# Designing a minibinder against an Enterococcus PTS subunit IIA

The target is the PTS lactose/cellobiose transporter subunit IIA from an unclassified Enterococcus.

Target sequence: MDKEVISEEQVIMGIIINGGDARSKAIKAIQKAKSSDFEIANELLKECKESLCKAHNVQTELIQEEIRRTDTVSYTHLDVYKRQIYL

Starting binder sequence: MSPSARRKLLEIFLENGPPDLEELLEELKELGNGNEELIEELEEVIDEYKELSERFKRILRAEEEEEQ

Computed backbone of the complex, before any changes:
Amino acid sequence: MDKEVISEEQVIMGIIINGGDARSKAIKAIQKAKSSDFEIANELLKECKESLCKAHNVQTELIQEEIRRTDTVSYTHLDVYKRQIYL
Amino acid sequence: MSPSARRKLLEIFLENGPPDLEELLEELKELGNGNEELIEELEEVIDEYKELSERFKRILRAEEEEEQ
Repeated sequence: MDKEVISEEQVIMGIIINGGDARSKAIKAIQKAKSSDFEIANELLKECKESLCKAHNVQTELIQEEIRRTDTVSYTHLDVYKRQIYL
Repeated sequence: MSPSARRKLLEIFLENGPPDLEELLEELKELGNGNEELIEELEEVIDEYKELSERFKRILRAEEEEEQ
């Protein structure tokens, strides 16, 4: 499978779909926990975390694509921050 | 639907998410069910959703400037 250039619209929709799914599942998980349905609540929470992970991965791809397009762009504060914090 | 209308709906959607989740979590905590692990995981999820929302808002703001 070839990695194609991902359109900005596809990235935005991916964030929305996965982020919205995560929010919906978190709301339902809390409601089930309030009703003492903890088994279902934990399942919904697991699905919520998976959707959040997908949304974050899509965002990371968008940021990396922006850096490539701008060629030798000046460093963003975000890039410098990432390098300083994690060793 | 126009691209700018889609972005506005998404921005509203993301802004309404974290406050609602925090309110529901506080209600769950007041019940005192003793589900500490579940509550801790929910707090982590809410924090991650907040981070997602903030990053997404920055992306939308950058696109708005470029379109104008």

Nothing here was measured experimentally; all structures and binding effects are computed predictions.

## Step 1

The starting binder is the first template, meaning the best design so far. In helix 1, its F13 rests on target G20 and its L25 grazes target I30; in helix 2, its F56 covers target I12, I15 and I16. What does F13→E + L25→Y + F56→Y do?

Prediction: Computed binding goes down, and the template stays. Binder E13 only skims the target, Y25 remains marginal, and Y56 keeps just target I15. Making two hydrophobic contact residues more polar probably costs packing.

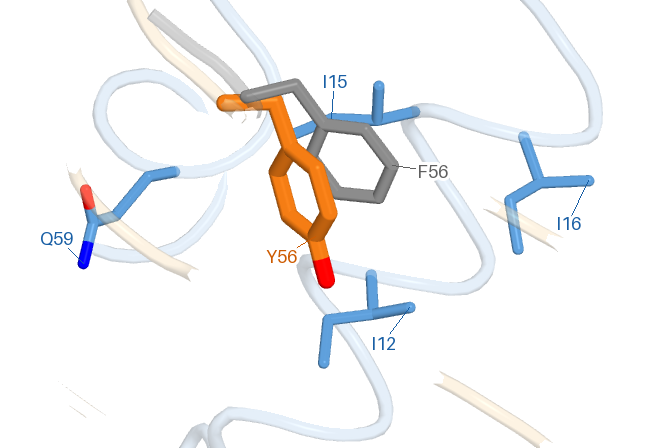
Binder F56→Y near target I12, I15, I16 and Q59, with the old side chain gray, the new one orange and target residues blue. In every panel, a dashed line is a polar contact in that particular model; some don't hold up in repeat predictions, and the text doesn't count them.

## Step 2

In helix 2, binder E41 lies against target L45 and forms a salt bridge with K49. Binder E48 brushes target L52, and binder E51 has no stable partner. How does E41→D + E48→Y + E51→L fare?

Prediction: The set is predicted to be about neutral and is not kept. Binder D41 retains the salt bridge but loses the packing, L51 stays free, and Y48 meets target L52 and H56. Gains and losses may cancel.

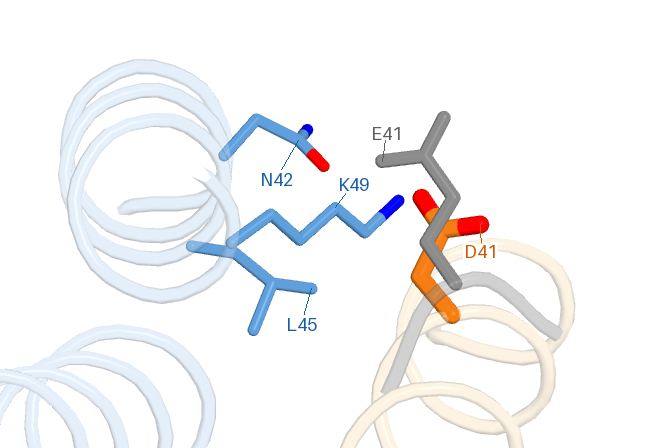
Binder E41→D beside target N42, L45 and K49.

## Step 3

In helix 2, binder Y49 contacts target G19, R23 and L52, while binder L52 meets target A55 and Q59, with a backbone hydrogen bond to the latter. Binder L25 is peripheral. What follows from L25→V + Y49→T + L52→H?

Prediction: This is a poorer predicted binder and is dropped. Binder V25 stays peripheral, T49 hardly reaches target L52, and binder H52 keeps only target A55. Threonine is probably too short to replace the aromatic ring, though its effect is not isolated.

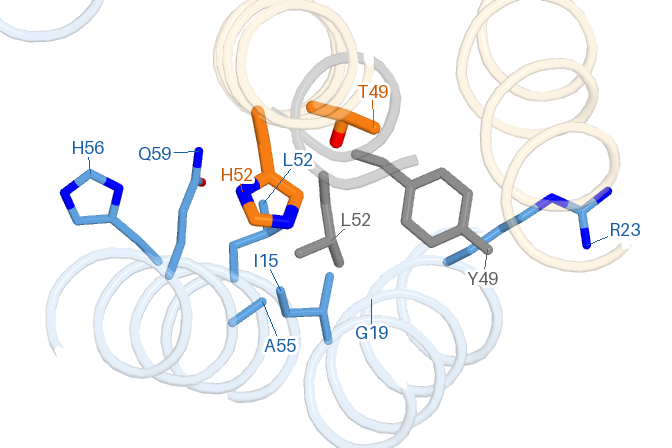
Binder L52→H and Y49→T among target G19, R23, L52, A55 and Q59.

## Step 4

Binder I12, in helix 1, makes no lasting target contact, and loop residue N35 sits against target F38. What is the effect of I12→V + N35→V?

Prediction: The predicted effect is positive, giving a new template. Binder V35 still meets target F38, and a nonpolar side chain plausibly suits that ring better than an amide. Helix 1 contacts also shift, with binder R7 gaining a salt bridge to target E8, so either substitution could contribute.

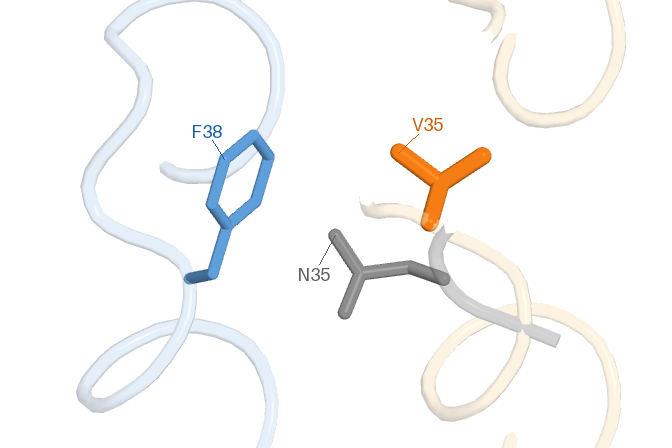
Binder N35→V next to target F38.

## Step 5

Binder F13 now covers target I16, G19 and G20. In helix 2, binder E48 grazes target L52, and binder R55 leans on and hydrogen-bonds to target H56. How does F13→Y + E48→R + R55→I compare?

Prediction: It is predicted to bind worse, so the template stands. Binder Y13 keeps only target G20, binder R48 makes glancing contacts, and I55 moves to target Q59 and I85. The added hydroxyl may fit poorly, and the new arginine may be repelled by target K49.

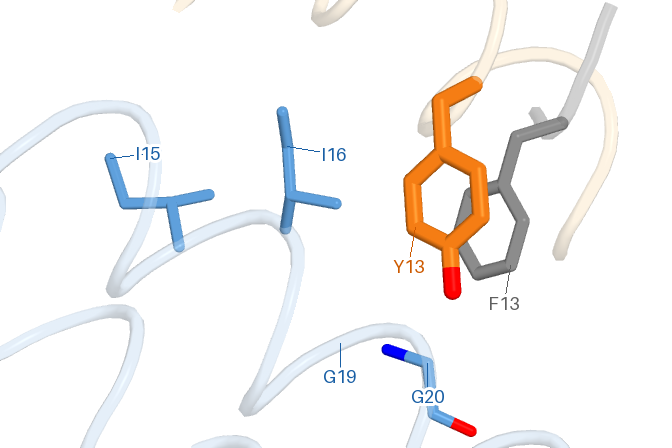
Binder F13→Y near target I15, I16, G19 and G20.

## Step 6

Binder G17 in helix 1 and E54 in helix 2 lack steady target contacts. Binder E63, late in helix 2, lies near the similarly charged target E8. What does G17→A + E54→R + E63→K do?

Prediction: Computed binding goes up, and all three substitutions carry forward. Binder K63 forms a salt bridge with target E66, and binder Y49 gains a hydrogen bond to the backbone of target G19. Replacing repulsion with attraction is a likely reason, although alanine may also steady helix 1.

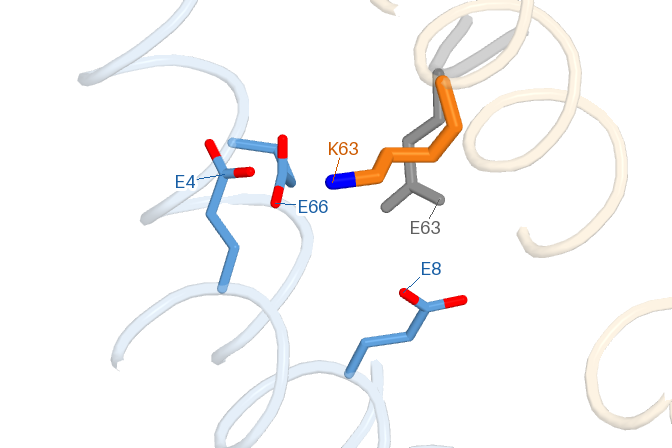
Binder E63→K with target E4, E8 and E66, the old binder overlaid on the new pose.

## Step 7

Binder I59, in helix 2, rests against target L62 and I63. What happens with I59→F?

Prediction: The result is a far better predicted binder and becomes the template. Binder F59 spans target E8, L62 and E66, while binder R6 and L9 gain contacts with target M13 and I16, respectively. The broad ring probably fills this site better, lying against leucine and the nonpolar stems of the glutamates.

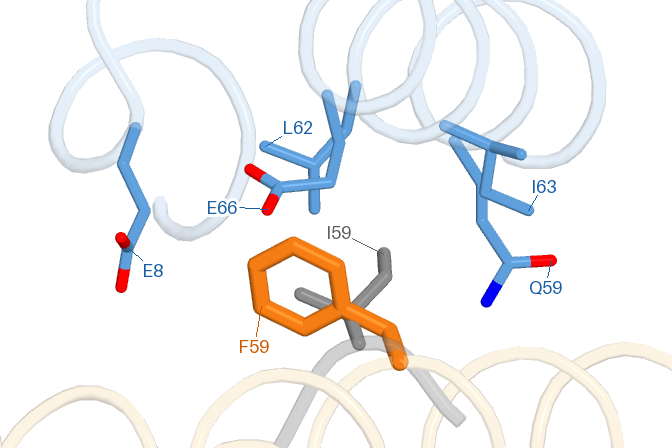
Binder I59→F among target E8, Q59, L62, I63 and E66.

## Step 8

Binder L28 in helix 1 contacts target I30, and binder L42 in helix 2 lightly touches target A26, I30 and L45. How does L28→I + L42→M fare?

Prediction: The pair is predicted to be deleterious and is discarded. Binder I28 keeps its partner and M42 packs more fully, but binder L24 loses target I27. The new shapes may disturb neighboring side chains, so closer contact at one position need not help overall.

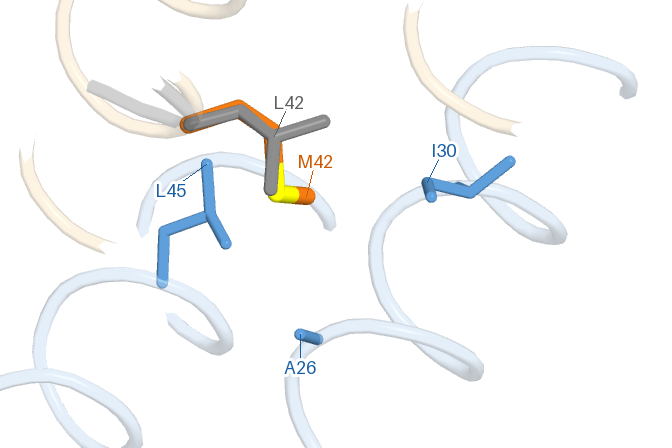
Binder L42→M beside target A26, I30 and L45.

## Step 9

Binder L21, in helix 1, only brushes target A26. What does L21→A do?

Prediction: Computed binding goes down sharply, and leucine stays. Binder A21 grazes target I30, and the interface contacts do not explain so large a loss. Leucine may support the binder's own core or fill space between the two proteins.

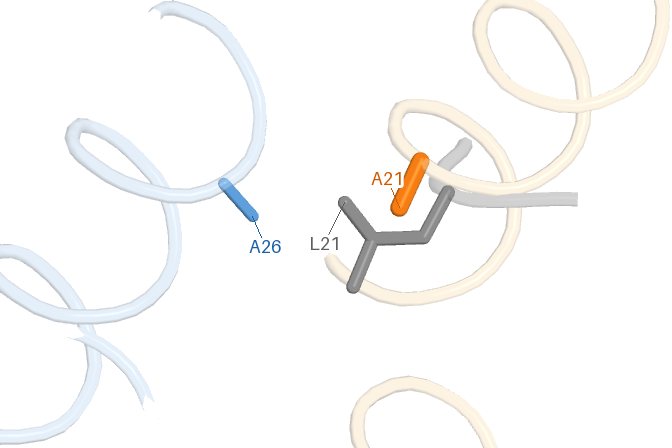
Binder L21→A next to target A26.

## Step 10

Binder L24, in helix 1, lies on target I27 and I30, and binder F59 on target E8, L62 and E66. What follows from L24→M + F59→I?

Prediction: This variant is predicted to bind far worse and is dropped. Binder M24 keeps the same partners, while I59 touches target Q59, L62, I63 and Y86. The helix 1 contacts gained in step 7 disappear. Since that step isolated position 59, losing the ring is probably the main cause.

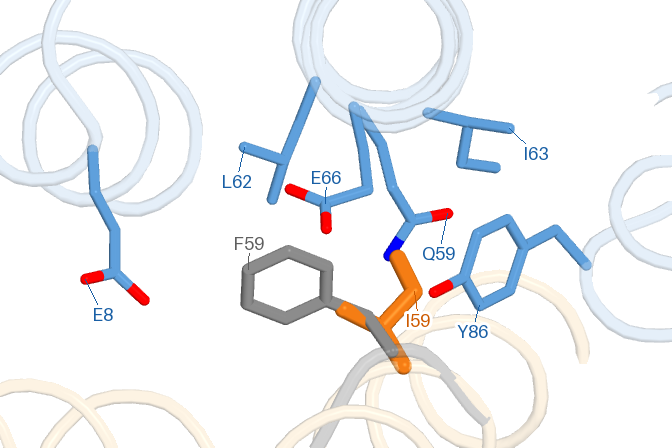
Binder F59→I among target E8, Q59, L62, I63, E66 and Y86.

## Step 11

In the template, binder F56 sits against target I12. What is the effect of F56→M?

Prediction: The predicted effect is negative, so phenylalanine remains. Binder M56 contacts target Q59 instead, and binder R55 loses its hydrogen bond to target H56. Tyrosine also lost target I12 in step 1, suggesting that this hydrophobic patch prefers a plain aromatic ring.

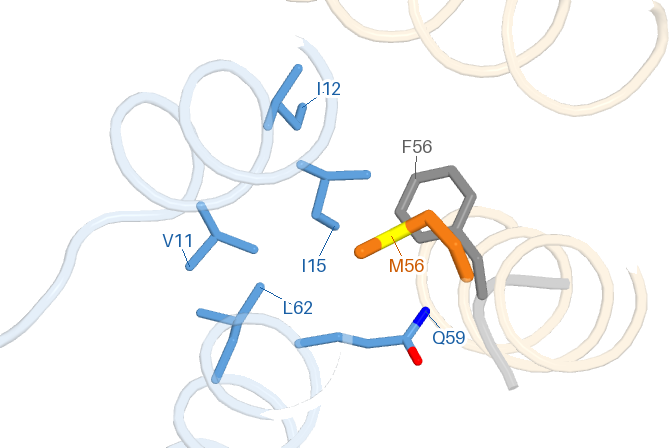
Binder F56→M near target V11, I12, I15, Q59 and L62.

## Step 12

Binder V35 touches target F38, while binder E41 lies along target L45 and K49 and pairs with the lysine's charge. How does V35→Q + E41→I compare?

Prediction: It is a poorer predicted binder, leaving the template unchanged. Both new residues keep the packing partners, but binder I41 cannot form the salt bridge. Aspartate preserved that bridge in the neutral step 2, so charge probably matters here, though the more polar binder Q35 may also cost something.

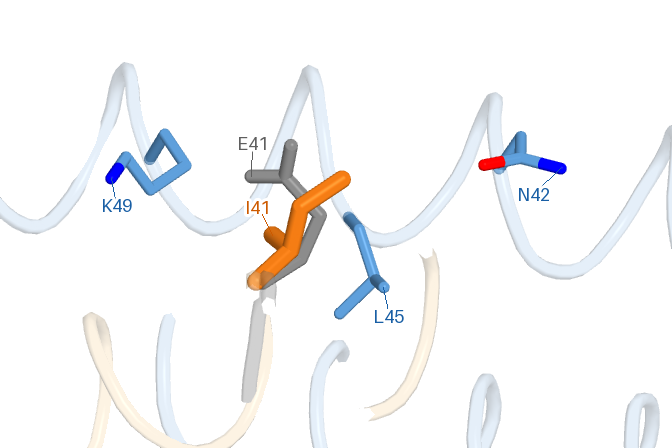
Binder E41→I beside target N42, L45 and K49.

## Step 13

Binder L25 now has no stable target contact, while binder V35 and F56 meet target F38 and I12, respectively. What does L25→V + V35→D + F56→M do?

Prediction: Computed binding goes down, and nothing is kept. Binder V25 grazes target I30, binder D35 scarcely reaches target F38, and binder M56 again shifts to target Q59. The methionine was unfavorable alone, and a charge beside the target's aromatic ring may be a further liability.

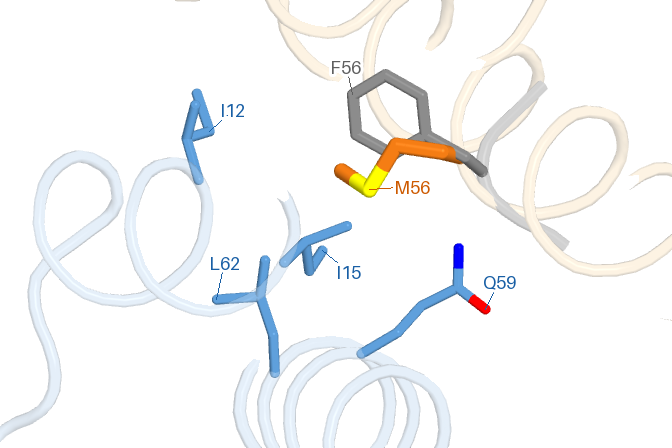
Binder F56→M with target I12, I15, Q59 and L62.

## Step 14

Binder E27 in helix 1 and E44 and K63 in helix 2 form salt bridges with target K34, K49 and E66, respectively. Binder K63 also lies near target R69. What happens with E27→K + E44→Y + K63→Q?

Prediction: The set is predicted to be strongly deleterious and is discarded. All these bridges vanish: binder K27 disengages, Y44 merely rests on target K49, and binder Q63 skims target E66. Lost charge pairing is the likely cause, though no single bridge can be blamed.

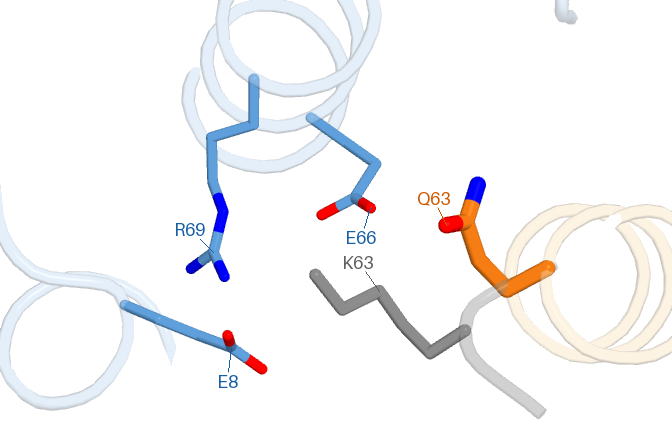
Binder K63→Q near target E8, E66 and R69.

## Step 15

In helix 1, binder R6 contacts target E9, I12 and M13, and binder L31 contacts target A33 and K34. Binder E51 has no steady partner. How does R6→K + L31→M + E51→V fare?

Prediction: The variant is predicted to bind better and becomes the template. Binder K6 forms a salt bridge with target E9, binder M31 keeps the leucine's partners, and V51 reaches target H56. The new bridge and added packing may both help, but their shares cannot be separated.

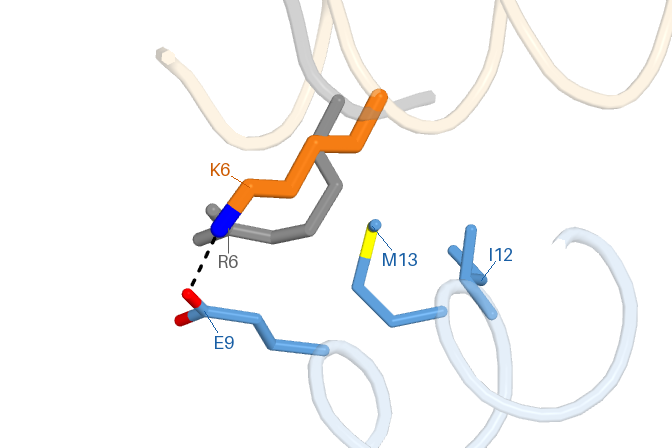
Binder R6→K beside target E9, I12 and M13.

## Step 16

Binder F59 spans target E8, L62 and E66. Near the end of helix 2, the binder's own E66 pairs with target R69 but lies close to target E66. What follows from F59→L + E66→R?

Prediction: The predicted effect is negative, and the template holds. Binder L59 keeps target L62 and E66 but loses E8, while binder R66 bridges to target E66 instead of R69. As in step 10, removing the ring probably hurts, although the charge reversal may contribute.

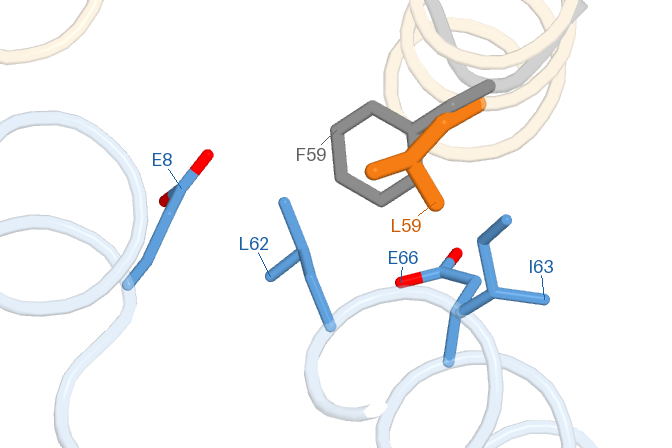
Binder F59→L among target E8, L62, I63 and E66.

## The resulting design

The best design is the template from step 15, a far better predicted binder than the start, with a confidently modelled interface. It carries R6→K + I12→V + G17→A + L31→M + N35→V + E51→V + E54→R + I59→F + E63→K.

Final sequence: MSPSAKRKLLEVFLENAPPDLEELLEELKEMGNGVEELIEELEEVIDEYKVLSRRFKRFLRAKEEEEQ

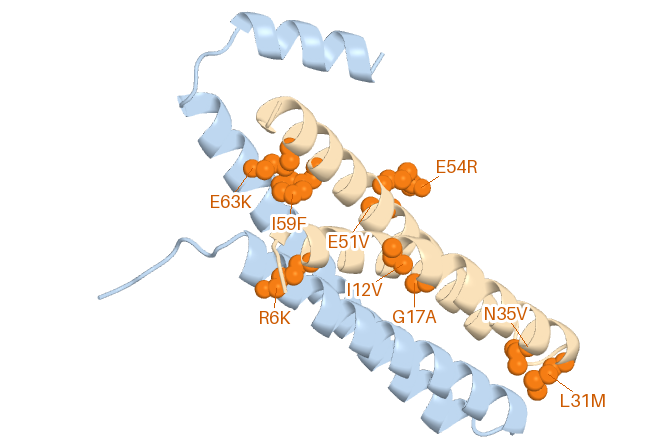
The final complex, with the target pale blue, the binder pale orange and side chains that differ from the start as orange spheres.

## What this target wants

The predictions favor two helices that lay aromatic and aliphatic side chains along the target's helices. Single substitutions give the clearest support for binder F59 against target E8, L62 and E66, binder F56 against target I12, and binder L21 near target A26. Combined substitutions suggest keeping binder F13 over target G19 and G20, binder Y49 against target R23 and L52, and a nonpolar residue such as valine at binder position 35, beside target F38. Binder L24, L28, L42 and L52 supply further packing.

Around these contacts, the predictions favor complementary charges: acidic residues at binder positions 27, 41 and 44 for target K34 and K49, and lysines at binder positions 6 and 63 for target E9 and E66.

They disfavor replacing the interface's aromatic residues with smaller or more polar ones, removing salt bridges without replacement, and trimming binder L21 to alanine, however light its target contact appears.